A lone tyrosine sat among arginines and lysines at the site studied here, a patch of strands and adjoining loops on the UPF0235 protein E6G03_13695 from Actinomycetota. A series of antibody Fv mutants was ranked against this target. All structures and binding outcomes below came from computation, and none was measured.

Target sequence: MDAVSTRLRLRVSPGANRGGVVGRYGQAWKVRVAAPPEGGRANDAVVRLLAETLAVPRDAVRIVSGQGARDKIVELTGIDETQTERRLSSAVRKEQVS

Starting Fv: VH: QVQLQESGPGLVKPSETLSLTCTVSGFSVSSYSWHWVRQAPGKGLEWLGVIASNGDTDYNTPFTSRLTISVDTSKNQFSLKLSSVTAADTAVYYCAREDNDYFDHWGQGTLVTVSS VL: EIVLTQSPDFQSVTPKEKVTITCRASQSVLSFLHWYQQKPDQSPKLLIKHASTLHSGIPSRFSGSGSGTDFTLTINSLEAEDAATYYCQQDVSVPITFGQGTKLEIK

Co-folded model of the target and the binder:
């Protein structure tokens, strides 16, 4: 029996200080990372950010497309689309208060 | 050297489809996000839409039912089709490259007039 | 959608003056705010990216500041070639939007 999985579209932008979930960006979510979005460090930062934000293990977050690009597709194991949306939306509200 | 060049008919009849192509030289069209922006005579800039490097599109709200942006990687081009045009669609149309949230390269622009 | 409101719409200026143009966003755009110059019959040209970073090749008399909702483009010691229309643009969210423009003319 296959685990629940969700595909998430990301637009990755560089951030000056810290990573965070910026908000909805069309069909994607815009996120910030402290590394150039085309580099391998950006991919590691995206995985860490999503794992923390979605409360899933890092190995549940896999970049399946766009490893060298700003527009990435991520597969999330163990979280459904509804919960993914809710937790990303919550992260945006925390970013705005800070 | 990066260059973007818009091409297409300068005159389109009302109710027909406006079709433009942007030819990209100096990079692969697959490597960036590509936008269409227009400017009616004497007016400001209006964002129309984007095609991302992964093929995803997003369109500005007034255009969602009329606008299609597509890419042809074999020709290193991306294109705009805007259906059911009226005189209000008369404008200079620009293609633009997005790099890190801003438009760093623009085409020269092409005037499209919608007239009987 | 995020509305960007520029001030002033139009300004007639004397060379060598300091010019300030403002852009106010209807909600926070953080630092995802960029400035463009458009001379008559030309394409827009990027000046300032991410609120305050000068784009390569742009003269140092141009500068940008602000974050959140209030942003400023400053031209120190205006030159005749700076006669143009200036636009701010946000890319914090889709749809991407531009300010209505500020036209500068030389007296």

Each mutant was made from, and compared with, the best design so far, called the template. Numbering ran sequentially along each chain. Antibody residues are marked VH or VL, and unmarked residues belong to the target.

## Mutant 1: VL 96

The edit was I to F at position 96 of VL, in CDR-L3, where the isoleucine only grazed Y25. The mutant was inferior by the score and was set aside. It could not be placed reliably on the target, so its contacts offered no explanation.

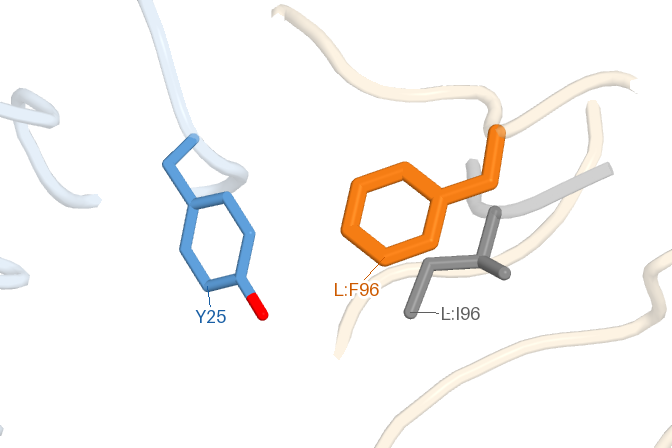
I to F at VL position 96 beside Y25, with the old side chain gray, the new one orange and target residues blue. Throughout, dashed lines are the polar contacts of just the one model drawn; the discussion ignores those that don't recur across predictions.

## Mutant 2: VL 94

V to L at position 94 of VL lengthened a CDR-L3 side chain that rested against Y25 and G26. This was predicted to boost binding greatly, and the mutant became the template. Leucine kept both partners, while VH S33 lost a hydrogen bond to D71. The longer hydrophobic side chain probably covered this uncharged patch more fully.

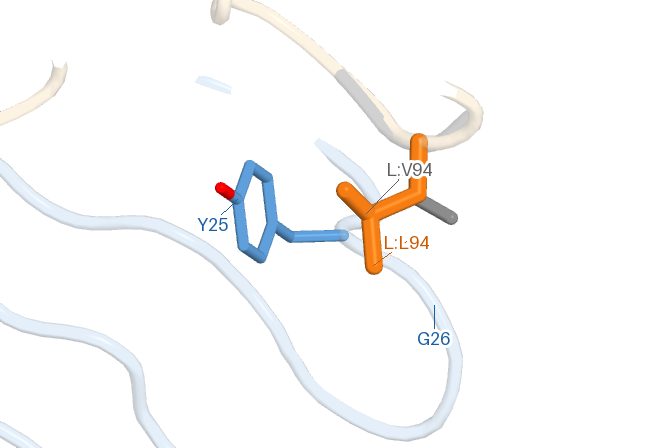
V to L at VL position 94, with Y25 and G26.

## Mutant 3: VH 33

In CDR-H1, S to D at position 33 of VH replaced a serine in faint contact with R11 and D71. The edit was expected to reduce affinity and was dropped. The aspartate formed a salt bridge with R11 but lay near the like-charged D71. Although VH Y32 gained contact with R70, VH D101 lost its bridge to R11, and VL D91 lost its hydrogen bond and packing with Y25. Repulsion and these disturbances may have outweighed the new pairing.

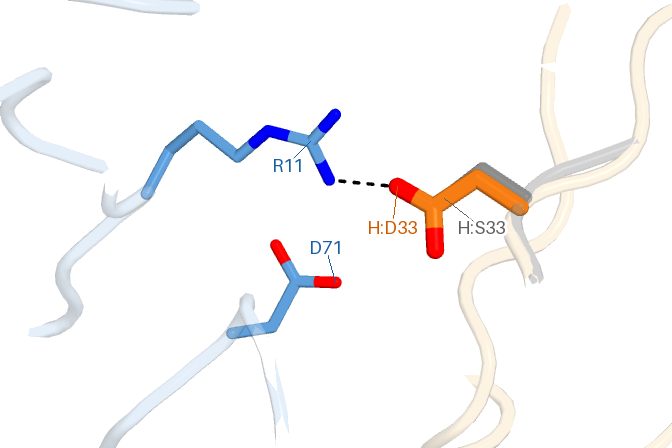
S to D at VH position 33, with R11 and D71.

## Mutant 4: VH 100

N to D at position 100 of VH charged a CDR-H3 residue that lay against P14 and hydrogen-bonded to R70. Predicted binding was essentially unchanged, and the template stood. The aspartate kept the P14 contact and formed a salt bridge with R70, while VH S33 gained a hydrogen bond to D71 and VL F32 met S13. Exchanging one polar link to R70 for another apparently added little.

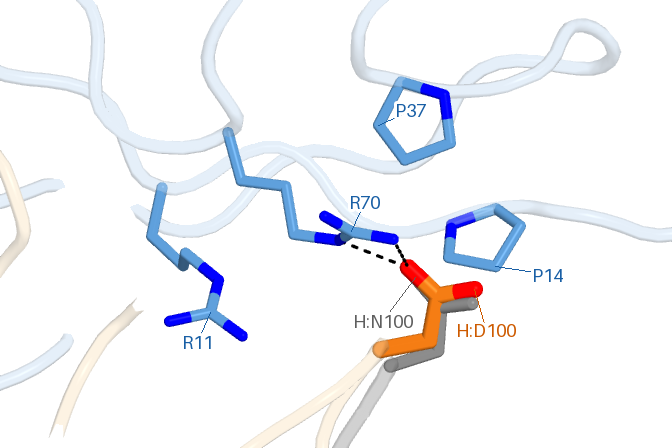
N to D at VH position 100, with R11, P14, P37 and R70.

## Mutant 5: VL 31

The edit was S to D at position 31 of VL, in CDR-L1, where the serine just reached R32. The mutant was superior by the score and became the template. The aspartate formed a salt bridge with R32, although VH D101 lost its bridge to R11. Giving R32 a charged partner was the likely benefit.

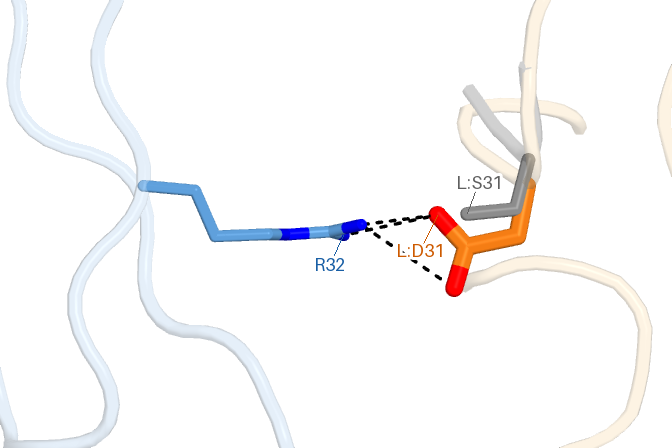
S to D at VL position 31, with R32.

## Mutant 6: VH 52

A to K at position 52 of VH replaced a CDR-H2 alanine that brushed D71. The mutant was comparable by the score and was not kept. Lysine lay against D71 without forming a salt bridge, and VH S53 lost its hydrogen bond to that residue. The gain and loss may have cancelled.

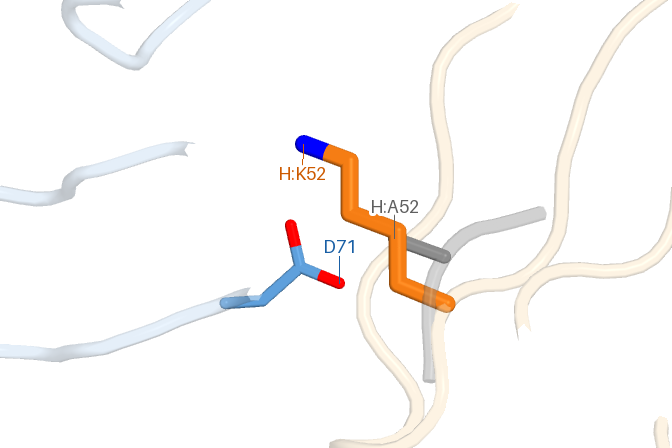
A to K at VH position 52, with D71.

## Mutant 7: VL 31

D to W at position 31 of VL put a large aromatic ring in place of the acid paired with R32. This was predicted to diminish binding sharply, so the aspartate stayed. Tryptophan leaned on A16 and R32, VL F32 lost its packing with R32, and VH D101 regained its bridge to R11. Bulk seemed a poor substitute for charge here and may have crowded the neighbouring phenylalanine.

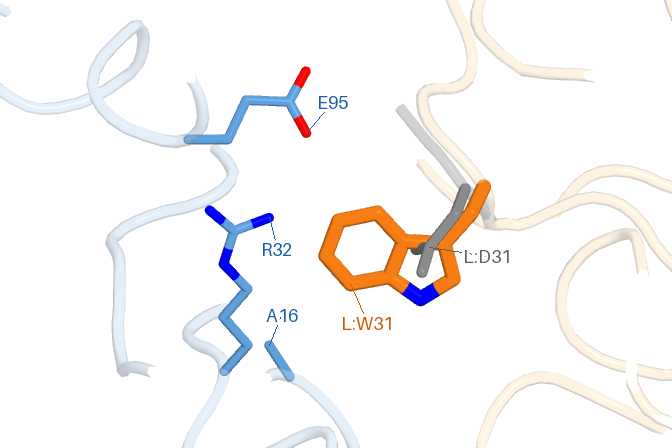
D to W at VL position 31, with A16, R32 and E95.

## Mutant 8: VH 33 and VL 31

S to Y at position 33 of VH was combined with D to S at position 31 of VL. In the template, the serine hydrogen-bonded to R11 and the aspartate paired with R32. The mutant was far inferior by the score and was discarded. No dependable model of its complex emerged. Removing the R32 salt bridge plausibly contributed, but the tyrosine's share could not be separated.

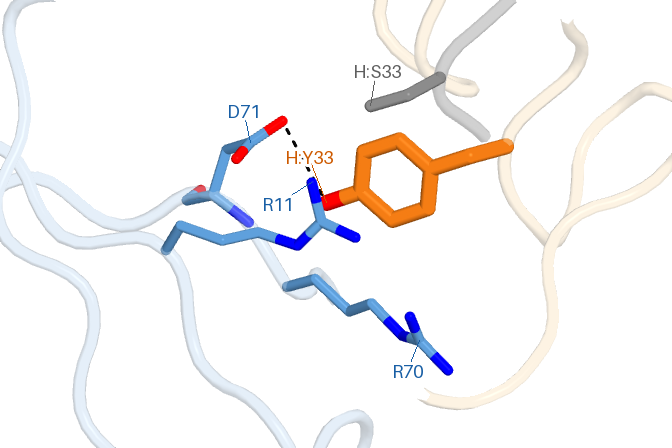
S to Y at VH position 33, with R11, R70 and D71.

## Mutant 9: VH 58 and VH 98

VH received two edits, D to P at position 58 in CDR-H2 and E to M at position 98 in CDR-H3. The aspartate had skimmed G26 and Q27, and the glutamate had formed a salt bridge with R11. Together the edits were expected to enhance affinity, and both entered the template. Proline made no lasting target contact, and methionine only grazed R11 and Y25. These contacts did not explain the gain, and neither edit was tested alone.

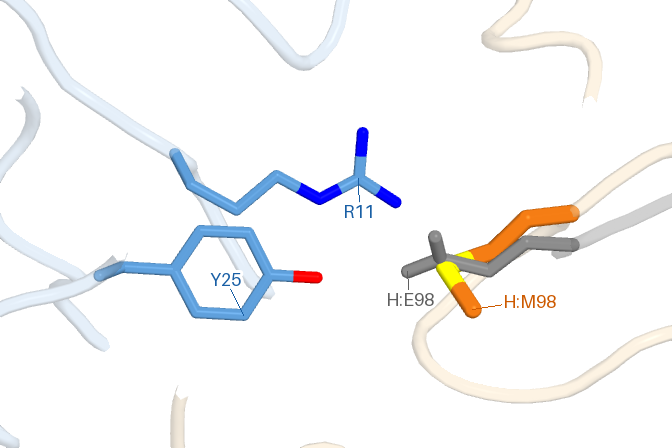
E to M at VH position 98, with R11 and Y25.

## Mutant 10: VH 101

D to W at position 101 of VH removed a CDR-H3 acid that hydrogen-bonded to S13 and formed a salt bridge with K30. The edit was expected to reduce affinity greatly and was rejected. The mutant's placement on the target was uncertain. A bulky, neutral ring presumably could not replace a small carboxylate in this polar spot.

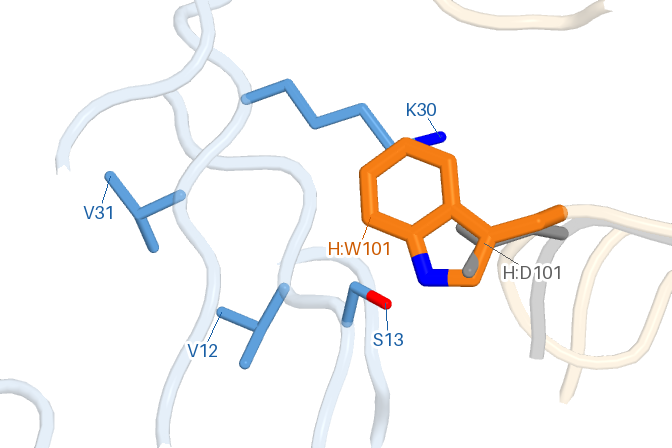
D to W at VH position 101, laid onto the template's pose, with V12, S13, K30 and V31.

## Mutant 11: VH 99

Also in CDR-H3, D to H at position 99 of VH replaced the salt-bridge partner of R70. Predicted binding stayed about level, and the template was retained. Histidine hydrogen-bonded to E38 and, through its backbone, to R11. These bonds may have offset the lost charge pair.

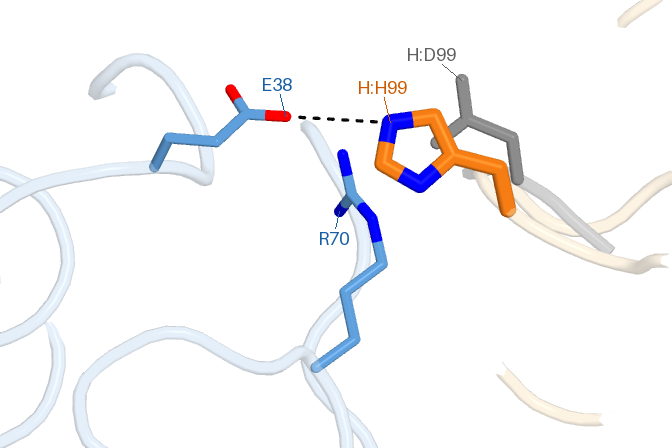
D to H at VH position 99, with E38 and R70.

## Mutant 12: VH 54

N to L at position 54 of VH altered a CDR-H2 residue that rested on D71. The mutant was roughly equivalent by the score and was not carried forward. Leucine touched K72 and I73 as well as D71, and the backbone of VH D99 gained a hydrogen bond to R11. The wider contact brought no evident benefit, perhaps because much of that surface was charged.

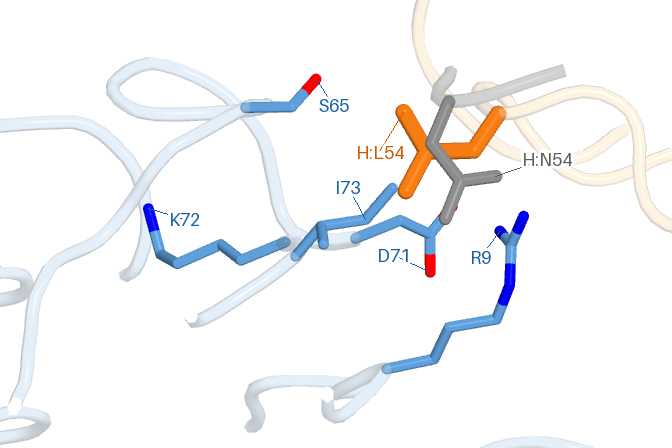
N to L at VH position 54, with R9, S65, D71, K72 and I73.

## Mutant 13: VL 32 and VL 91

The edits, both in VL, were F to Y at position 32 and D to H at position 91. The CDR-L1 phenylalanine had nestled against S13, V22, K30 and R32. The CDR-L3 aspartate had packed against and hydrogen-bonded to Y25, and held K30 by a salt bridge and a backbone hydrogen bond.

The pair was predicted to diminish binding and was dropped. Tyrosine kept the ring's contacts and added a hydrogen bond to S13. Histidine kept both partners, but the K30 salt bridge became a hydrogen bond. Loss of that charge pair was a plausible cause, although the tyrosine could also have been responsible.

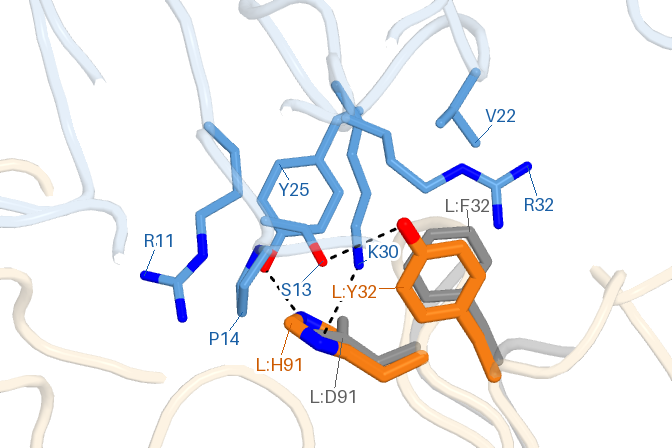
F to Y at VL position 32 and D to H at VL position 91, with R11, S13, P14, V22, Y25, K30 and R32.

## Mutant 14: VL 94

L to T at position 94 of VL shortened the side chain covering Y25 and G26 and made it polar. The mutant was inferior by the score, so leucine remained. Threonine still touched Y25, hydrogen-bonded to the G26 backbone and made a backbone-to-backbone hydrogen bond with R24. Elsewhere, VH P58 met G26 and VL V92 met V22. Since valine had also ranked below leucine, hydrophobic reach probably mattered more here than added hydrogen bonds.

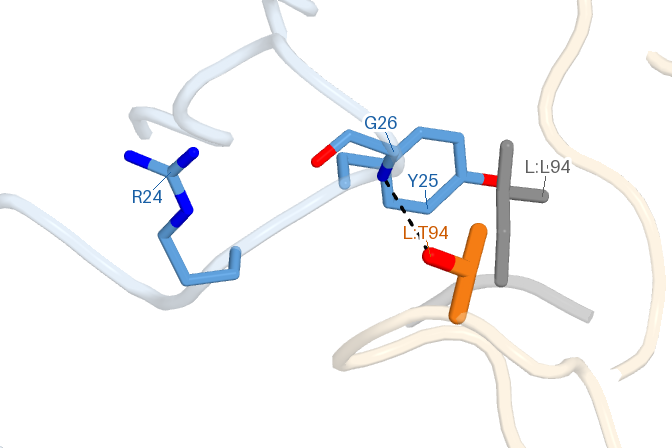
L to T at VL position 94, with R24, Y25 and G26.

## Mutant 15: VH 56 and VH 98

In VH, D to R at position 56 accompanied M to E at position 98. The CDR-H2 aspartate had lain against R9 in a salt bridge, while the methionine had lightly touched R11 and Y25. The combination was expected to reduce affinity substantially, and the template stood. Glutamate recovered its bridge to R11. Arginine hydrogen-bonded to Q27 but brought its positive charge against R9. Repulsion was a likely cost, though undoing one edit of mutant 9 may have added to it.

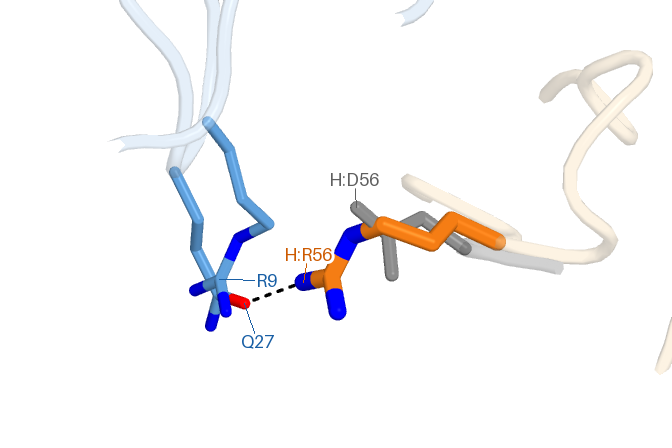
D to R at VH position 56, with R9 and Q27.

## Mutant 16: VH 99 and VL 32

D to A at position 99 of VH was paired with F to Q at position 32 of VL. The aspartate had bridged to R70, and the ring had contacted S13, V22, K30 and R32. The mutant was far inferior by the score and was rejected. Alanine had no stable partner and glutamine scarcely reached K30 and R32, although VL L30 met E95 and VL V92 met V22. Because mutant 11 had tolerated loss of the aspartate, the missing ring was the likelier cause. That remained uncertain, since histidine had made replacement bonds that alanine did not.

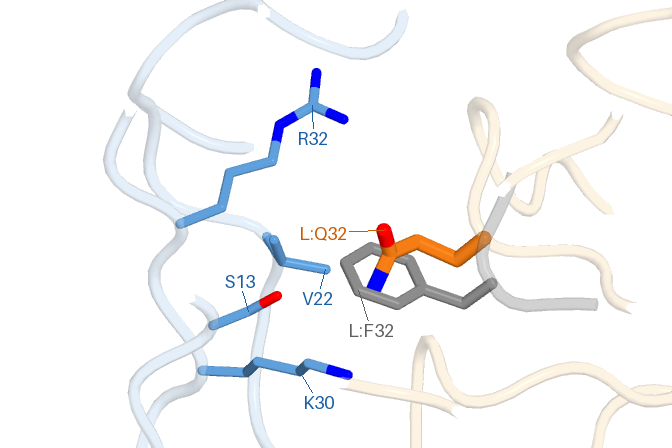
F to Q at VL position 32, with S13, V22, K30 and R32.

## Final design and preferences of the site

Mutant 9 was the best design overall and was far superior to the starting Fv by the score. It carried V to L at position 94 and S to D at position 31 of VL, with D to P at position 58 and E to M at position 98 of VH. Its interface was predicted with confidence.

Final Fv: VH: QVQLQESGPGLVKPSETLSLTCTVSGFSVSSYSWHWVRQAPGKGLEWLGVIASNGDTPYNTPFTSRLTISVDTSKNQFSLKLSSVTAADTAVYYCARMDNDYFDHWGQGTLVTVSS VL: EIVLTQSPDFQSVTPKEKVTITCRASQSVLDFLHWYQQKPDQSPKLLIKHASTLHSGIPSRFSGSGSGTDFTLTINSLEAEDAATYYCQQDVSLPITFGQGTKLEIK

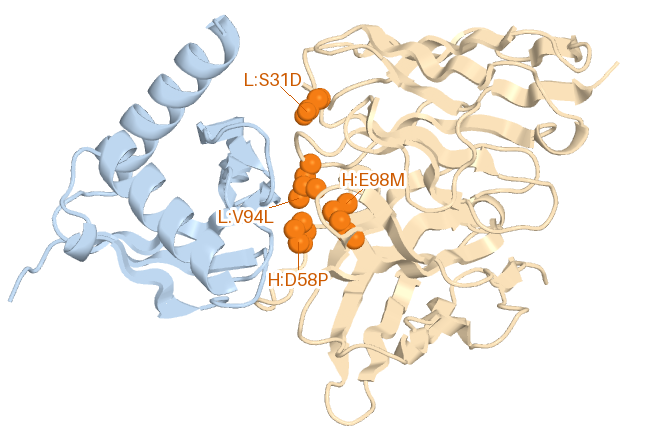
The whole final complex, with the target pale blue, the Fv pale orange and side chains that differ from the start as orange spheres.

The predictions favored acids placed against particular basic residues: VL D31 at R32, VH D101 and VL D91 at K30, and VH D56 at R9. Single edits supported the first two, whereas the others were changed only in double mutants. Nonpolar contact came from VL L94 over Y25 and G26, where leucine outranked valine and threonine, and from the aromatic ring of VL F32 against S13, V22, K30 and R32.

Negative charge was not favored everywhere. VH D99 paired with R70 but could give way to histidine, an acid at VH 100 made little difference, and proline and methionine together were preferred to acids at VH 58 and 98. The predictions argued against an acid at VH 33 beside D71, tryptophan at VL 31 or VH 101, phenylalanine at VL 96 and, less certainly, a positive charge facing R9.